# A nanobody against a helix-turn-helix protein

The target is a helix-turn-helix domain-containing protein from Enterobacterales, possibly one domain of a longer chain. The site is a largely hydrophobic helical surface bordered by polar loops.

Target sequence: MSTSYDEKLKAIRKAEGLTQAQLSDLTGIGLSTIKNYETKLKDVGLSVIEKVLSVPKLQKYTLWLMTDQTAPESGQVAPASEFFDTDSKRQKSGA

Starting nanobody: QVQLQESGGGLVQAGGSLRLSCAASGTTSILLAMGWYRQAPGKEREFVATIFIKGLTVYADSVKGRFTISRDNAKNTVYLQMNSLKPEDTAVYYCAVTDLDNPGVLYWGQGTQVTVSS

Predicted structure:
């Protein structure tokens, strides 16, 4: 099962304990842009993805963000399931 | 429909080198990530390496320092340079790509056999 980029980026923000404003400061993504994709008003574009992956502390999510795959033995992880919205991850985590 | 054409596999002695290529066609979308996975007989498919459109790379620990991934965005082609090959690198290697317009969808090639003899 795949998760949209906006859902994945929100899960990363929550897992890192960041407010939308803190994520904006850390990545250089405009605050309104973050609000728009987290409320599904706009799709996530390439520039948003590039800005997130330019931050070293967020690079551990790179493989998962792009491909839905993880490689924990290689330091590539997904956010813990508790940082996802409850509707999909906990019901479908084995698929 | 995205079509992936892999090449460069074969038989090589341990310590040798191979270069895999995978050309993507059949899409107008931006290919966000291009990469390689491998599957040895009786084992699960495992991640090898991926490269993102702006050049960020991720490698499995088992191949770091021996394998180098690169891409040519003008040709929508990804390369895997495999040096210092070991018998445990023997597997079918699959090209895998994602595009920006279909999040969470990973498109797979048909695979190319790499066999490393001792």

Numbering runs sequentially along each chain, without an antibody scheme. All structures and binding outcomes here are computed, and none is measured.

At the start, the binder's L32, A33 and F52 gather around target M66. CDR2 also covers target L46, E50, L53 and T62, CDR3 reaches target Y5, L46, T67 and Q69, and framework Y37 and F47 lie against target Q69, L63 and A71. Each mutant is compared with the incumbent, the best design so far, and replacements always refer to the binder.

## Around target M66 and T67

T98->L is predicted to bind far worse. The CDR3 threonine rests against target T67, while the leucine mutant has no reliable placement on the target. A longer side chain may not fit here, or the hydroxyl may be missed.

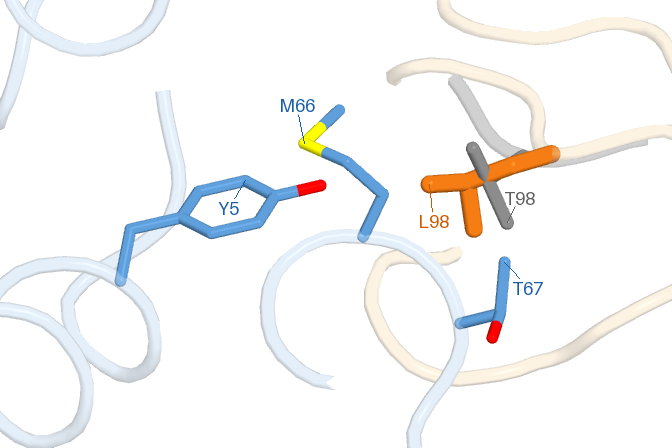
T98->L near target Y5, M66 and T67, with the old side chain gray, the new one orange and target residues blue. The close-ups each come from a single predicted structure, whose polar contacts are dashed; some don't hold up in repeat predictions, and the text doesn't count them.

L32->Y + F52->R + T98->D is also predicted to bind far worse. The original residues cover target Y5, T62, M66 and T67, and the mutant's position is uncertain. Burying new charges around a methionine is probably costly, though no replacement can be singled out.

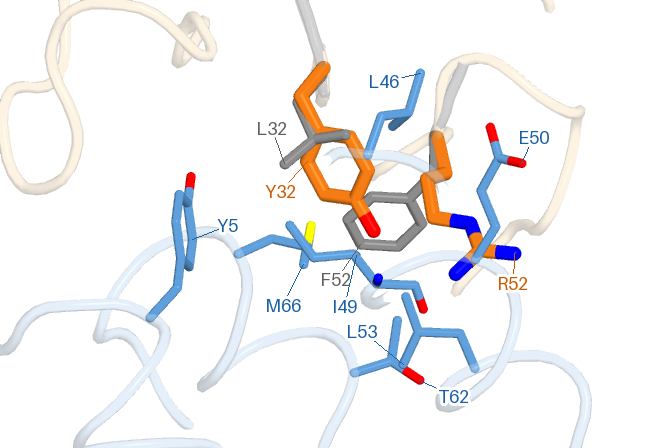
L32->Y and F52->R, overlaid on the incumbent's pose, near target Y5, T62 and M66.

With L32->R + L56->Y + P103->R, the nanobody is predicted to bind worse. Binder L32 and P103 flank target Y5, and L56 lies on target L53 and T62. No convincing complex forms, perhaps because two arginines suit the nonpolar surface poorly.

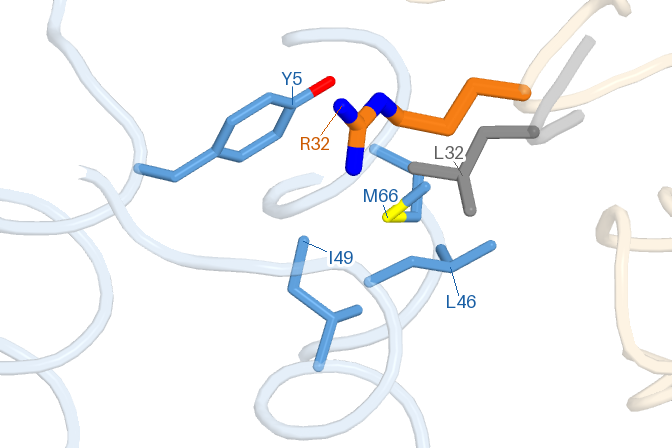
L32->R beside target Y5, L46 and M66.

K54->L + G104->V + L106->T is predicted to bind worse. In the incumbent, K54 meets target E50, G104 grazes target S2 and D68, and L106 covers target T67 and Q69. The mutant's placement is unresolved, so lost charge, a stiffer loop and reduced packing all remain possible causes.

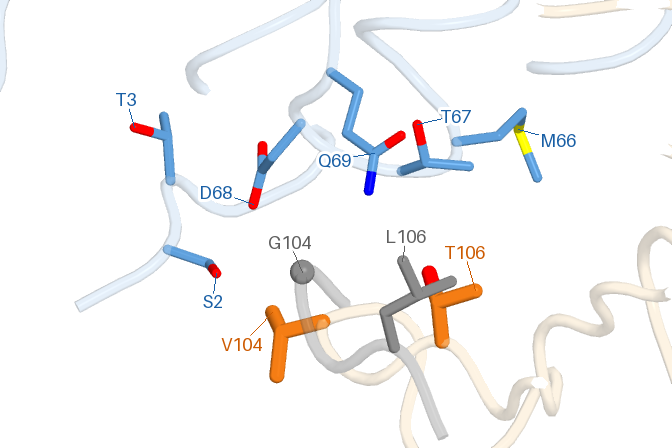
G104->V and L106->T near target S2, T67, D68 and Q69.

I53->L + T98->I + L100->I is predicted to bind far worse. Binder I53 and L100 share target L46, T98 touches target T67, and the mutant finds no dependable pose. Two of these replacements only move a branch point, so shape may matter as much as hydrophobicity.

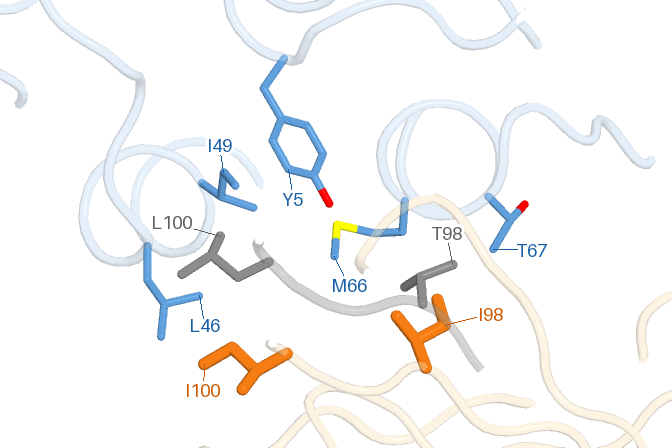
L100->I and T98->I near target L46, M66 and T67.

## The target's N-terminus and the adjoining helices

I53->T + Y59->H + G104->N is predicted to bind about as well as the incumbent. The new N104 touches target S2 and hydrogen-bonds to K8 and the T3 backbone. However, T53 leaves target L46 and only skims E50, and binder L32, L56 and T98 lose target Y5, L53 and T67, respectively. H59, like the tyrosine, hardly reaches target S74. Polar gains may offset packing losses, and the starting design stays.

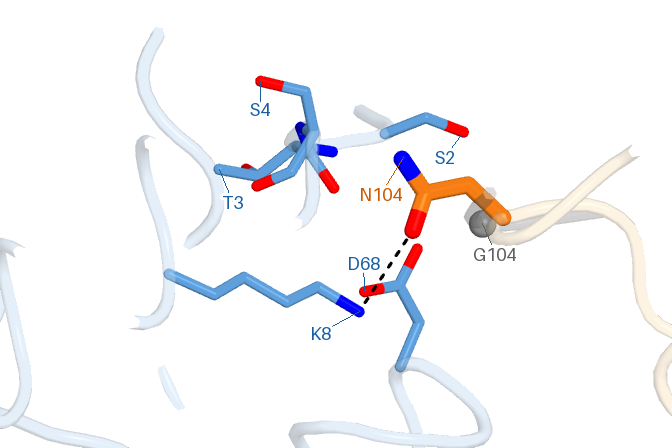
G104->N among target S2, T3, K8 and D68.

L32->D is predicted to bind far worse. The CDR1 leucine sits against target Y5 and M66, whereas the aspartate mutant cannot be placed with confidence. A carboxylate here would probably shed water without finding a compensating charge.

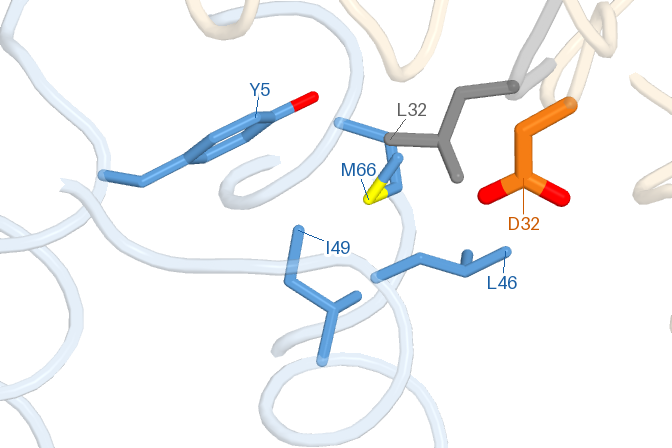
L32->D facing target Y5, L46 and M66.

For I30->L + L56->G + G104->Y, the prediction is far worse binding. Binder I30 and G104 are peripheral, brushing target L46 and S2/D68, while L56 lies on target L53 and T62. The mutant has no settled pose. Glycine removes a packing side chain, and tyrosine may crowd the rim.

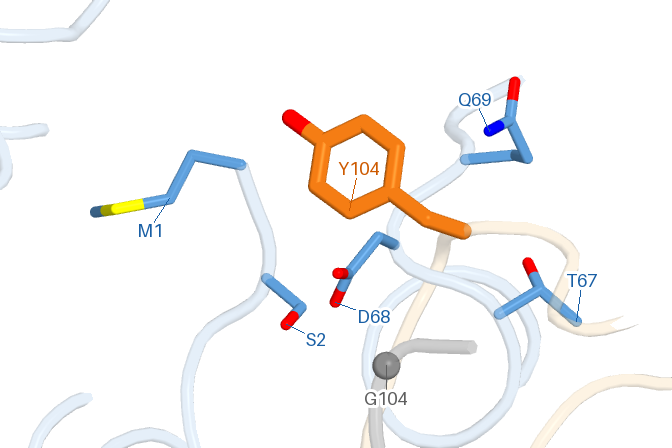
G104->Y, overlaid on the incumbent's pose, near target S2, D68 and Q69.

F52->D + L56->G + P103->A is likewise predicted to bind far worse. The original side chains cover target Y5, L53, T62 and M66. Shrinking all three and adding a charge plausibly explains why no credible complex emerges.

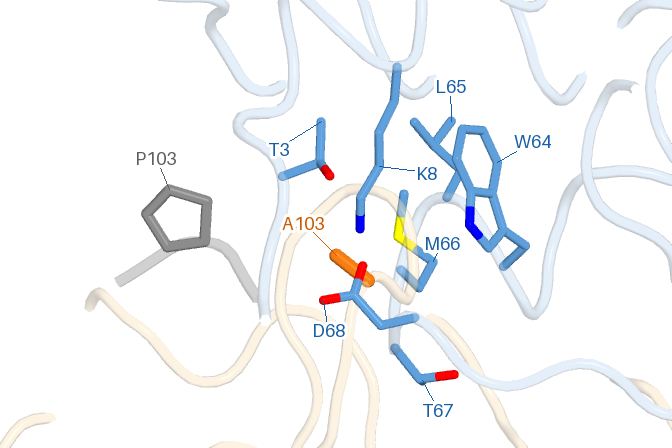
P103->A, overlaid on the incumbent's pose, near target T3, K8 and M66.

F52->Y + K54->L + P103->L is predicted to bind far worse. These positions originally face target T62/M66, E50 and Y5, and the mutant's contacts cannot be read reliably. A buried hydroxyl, a lost charge or an altered CDR3 could each contribute.

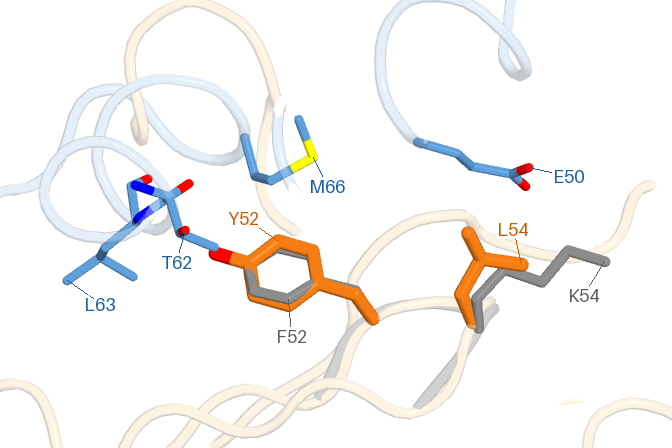
F52->Y and K54->L, overlaid on the incumbent's pose, near target E50, T62 and M66.

## The faces around target Y5 and T62

V58->I + L100->F + P103->V is predicted to bind better. Where L100 touches only target L46, F100 spans Y5, G45 and L46 and makes a backbone hydrogen bond to Y5. V103 keeps target Y5, adds S4 and forms a backbone hydrogen bond to S2. I58 retains target T62 and Q76. Elsewhere, binder F52 gains target L63, while L56 loses target L53 and D61 loses its packing on target S74. Fuller coverage around target Y5 is a likely explanation, though no replacement is isolated. This mutant becomes the incumbent.

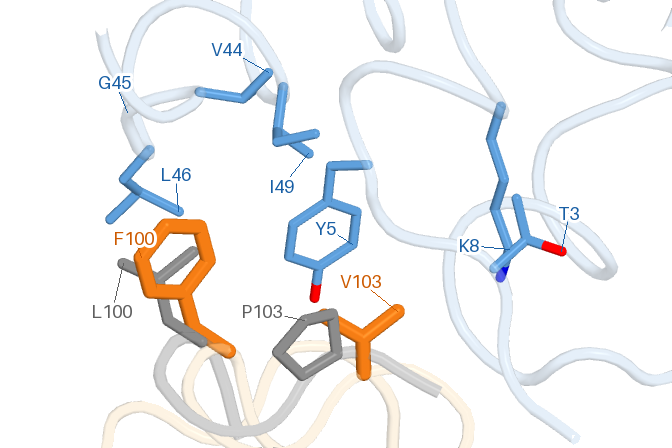
L100->F and P103->V around target Y5, G45 and L46.

I53->R + L56->T + I58->H is predicted to bind far worse. In the incumbent, I53 only grazes target L46 and E50, but L56 and I58 cover T62 along with target Q59 and Q76. The mutant docks ambiguously, suggesting that this stretch of CDR2 prefers nonpolar side chains even opposite polar residues.

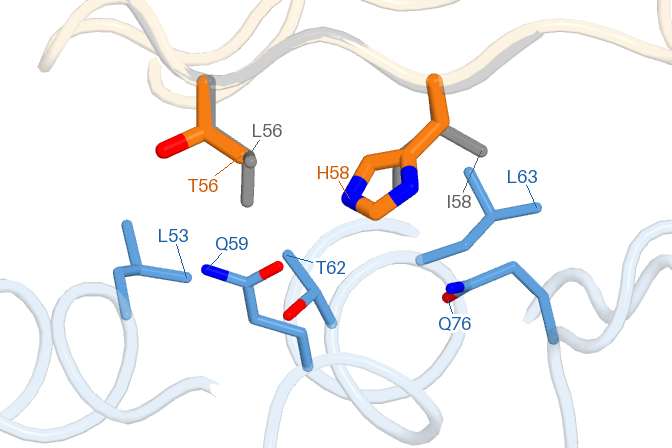
I58->H and L56->T, overlaid on the incumbent's pose, near target Q59, T62 and Q76.

L32->V is predicted to bind better. Valine keeps the leucine's contact with target M66, and binder I53 now reaches target L53. A smaller hydrophobic side chain may let the neighbouring loop settle closer. The valine is carried forward.

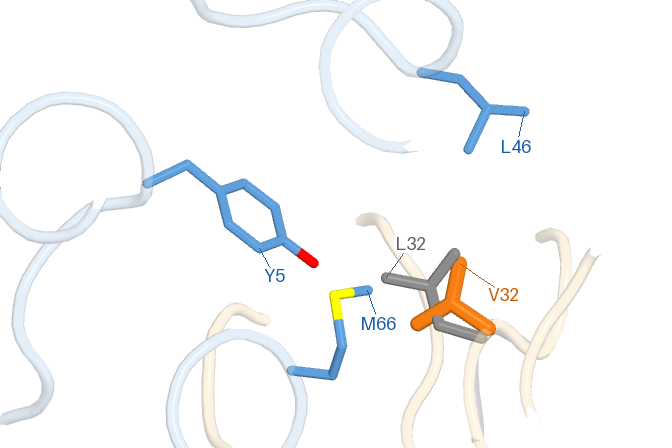
L32->V beside target Y5, L46 and M66.

## CDR2 at target E50, and the nearby loops

I53->L + K54->L + L56->I is predicted to bind far worse. Binder position 53 goes from touching target L46, E50 and L53 to touching L46 alone. I56 trades target Q59 and T62 for L53, and L54 still meets target E50 but without a charge. CDR2 appears to fit the helices less well.

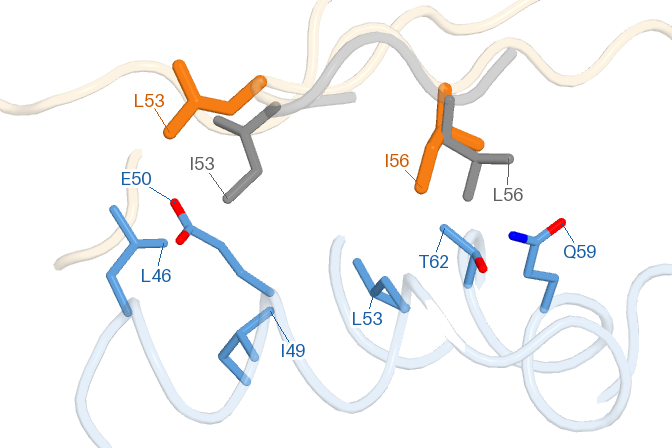
I53->L and L56->I against target L46, E50, L53 and T62.

On its own, K54->L is predicted to bind worse. Leucine still touches target E50, but binder I53 loses target E50 and L53. The lysine probably complements the glutamate's charge and helps seat its neighbour. This may account for part of the decline in the other mutants carrying it.

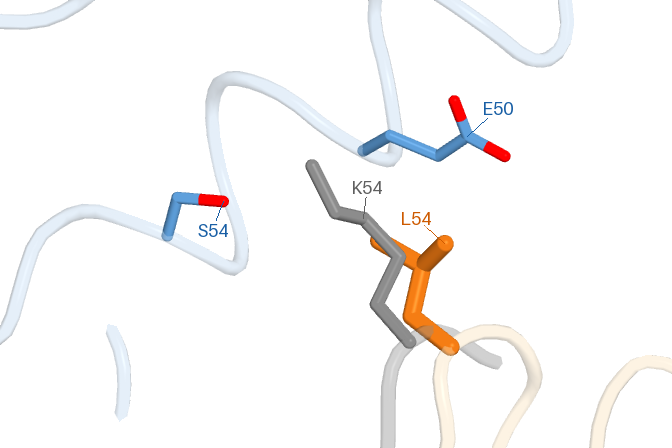
K54->L next to target E50 and S54.

G55->N + T98->A + N102->R is predicted to bind better. Binder positions 55 and 102 make no lasting target contact before or after, and A98, like the threonine, only brushes target M66 and T67. The contacts do not explain the gain, although the threonine hydroxyl seems dispensable in this setting. All three replacements enter the incumbent.

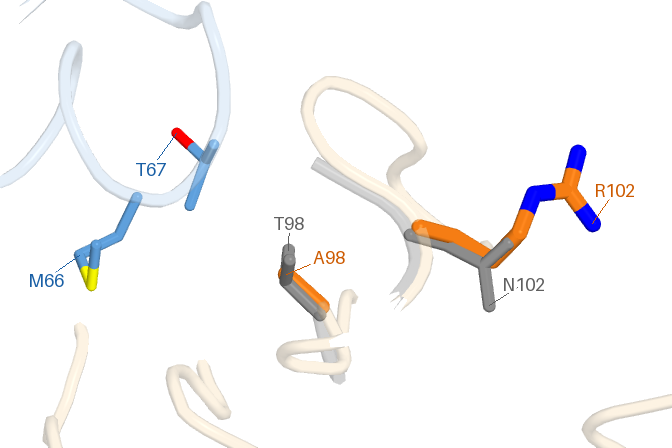
T98->A and N102->R, with target M66 and T67.

A33->L + K54->L + L56->I is predicted to bind far worse. L33 presses on target M66 and T67, which alanine scarcely reaches. I56 moves from target T62 to L53, and L54 again meets target E50 uncharged. Binder F52 exchanges target L63 for L53, which binder I53 loses. The added bulk may shift CDR2, but the three effects cannot be separated.

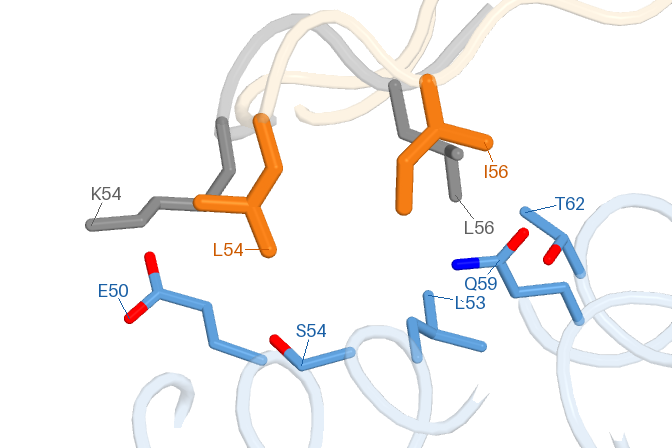
L56->I and K54->L near target E50, L53 and T62.

## The interface as a whole

The best design carries L32->V + G55->N + V58->I + T98->A + L100->F + N102->R + P103->V. It is predicted to bind far better than the start, with a confidently modelled interface.

Final nanobody: QVQLQESGGGLVQAGGSLRLSCAASGTTSILVAMGWYRQAPGKEREFVATIFIKNLTIYADSVKGRFTISRDNAKNTVYLQMNSLKPEDTAVYYCAVADFDRVGVLYWGQGTQVTVSS

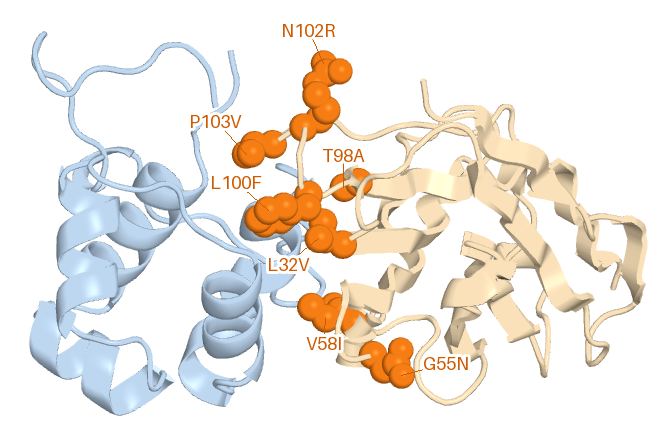
The final complex, with the target pale blue, the binder pale orange and side chains that differ from the start as orange spheres.

The predictions favor a close, mostly nonpolar fit. At target M66, that means a compact hydrophobic residue at binder position 32, best as valine, beside the ring of F52. Around target Y5 and L46, they favor aromatic F100 with V103, though that evidence comes from a combined mutant. Along the helices, binder I53, L56 and I58 supply aliphatic packing, and K54 places a positive charge by target E50. Binder Y37, F47 and L106 cover the edge at target L63, T67, Q69 and A71.

The clearest things to avoid, each tested alone, are aspartate at binder position 32, leucine at 98, where small side chains fare best, and leucine in place of K54. Combined mutants also argue, less directly, against replacing F52 or L56. Adding hydrophobic bulk is not enough on this target: the predictions favor it only where the shape and local charge suit it.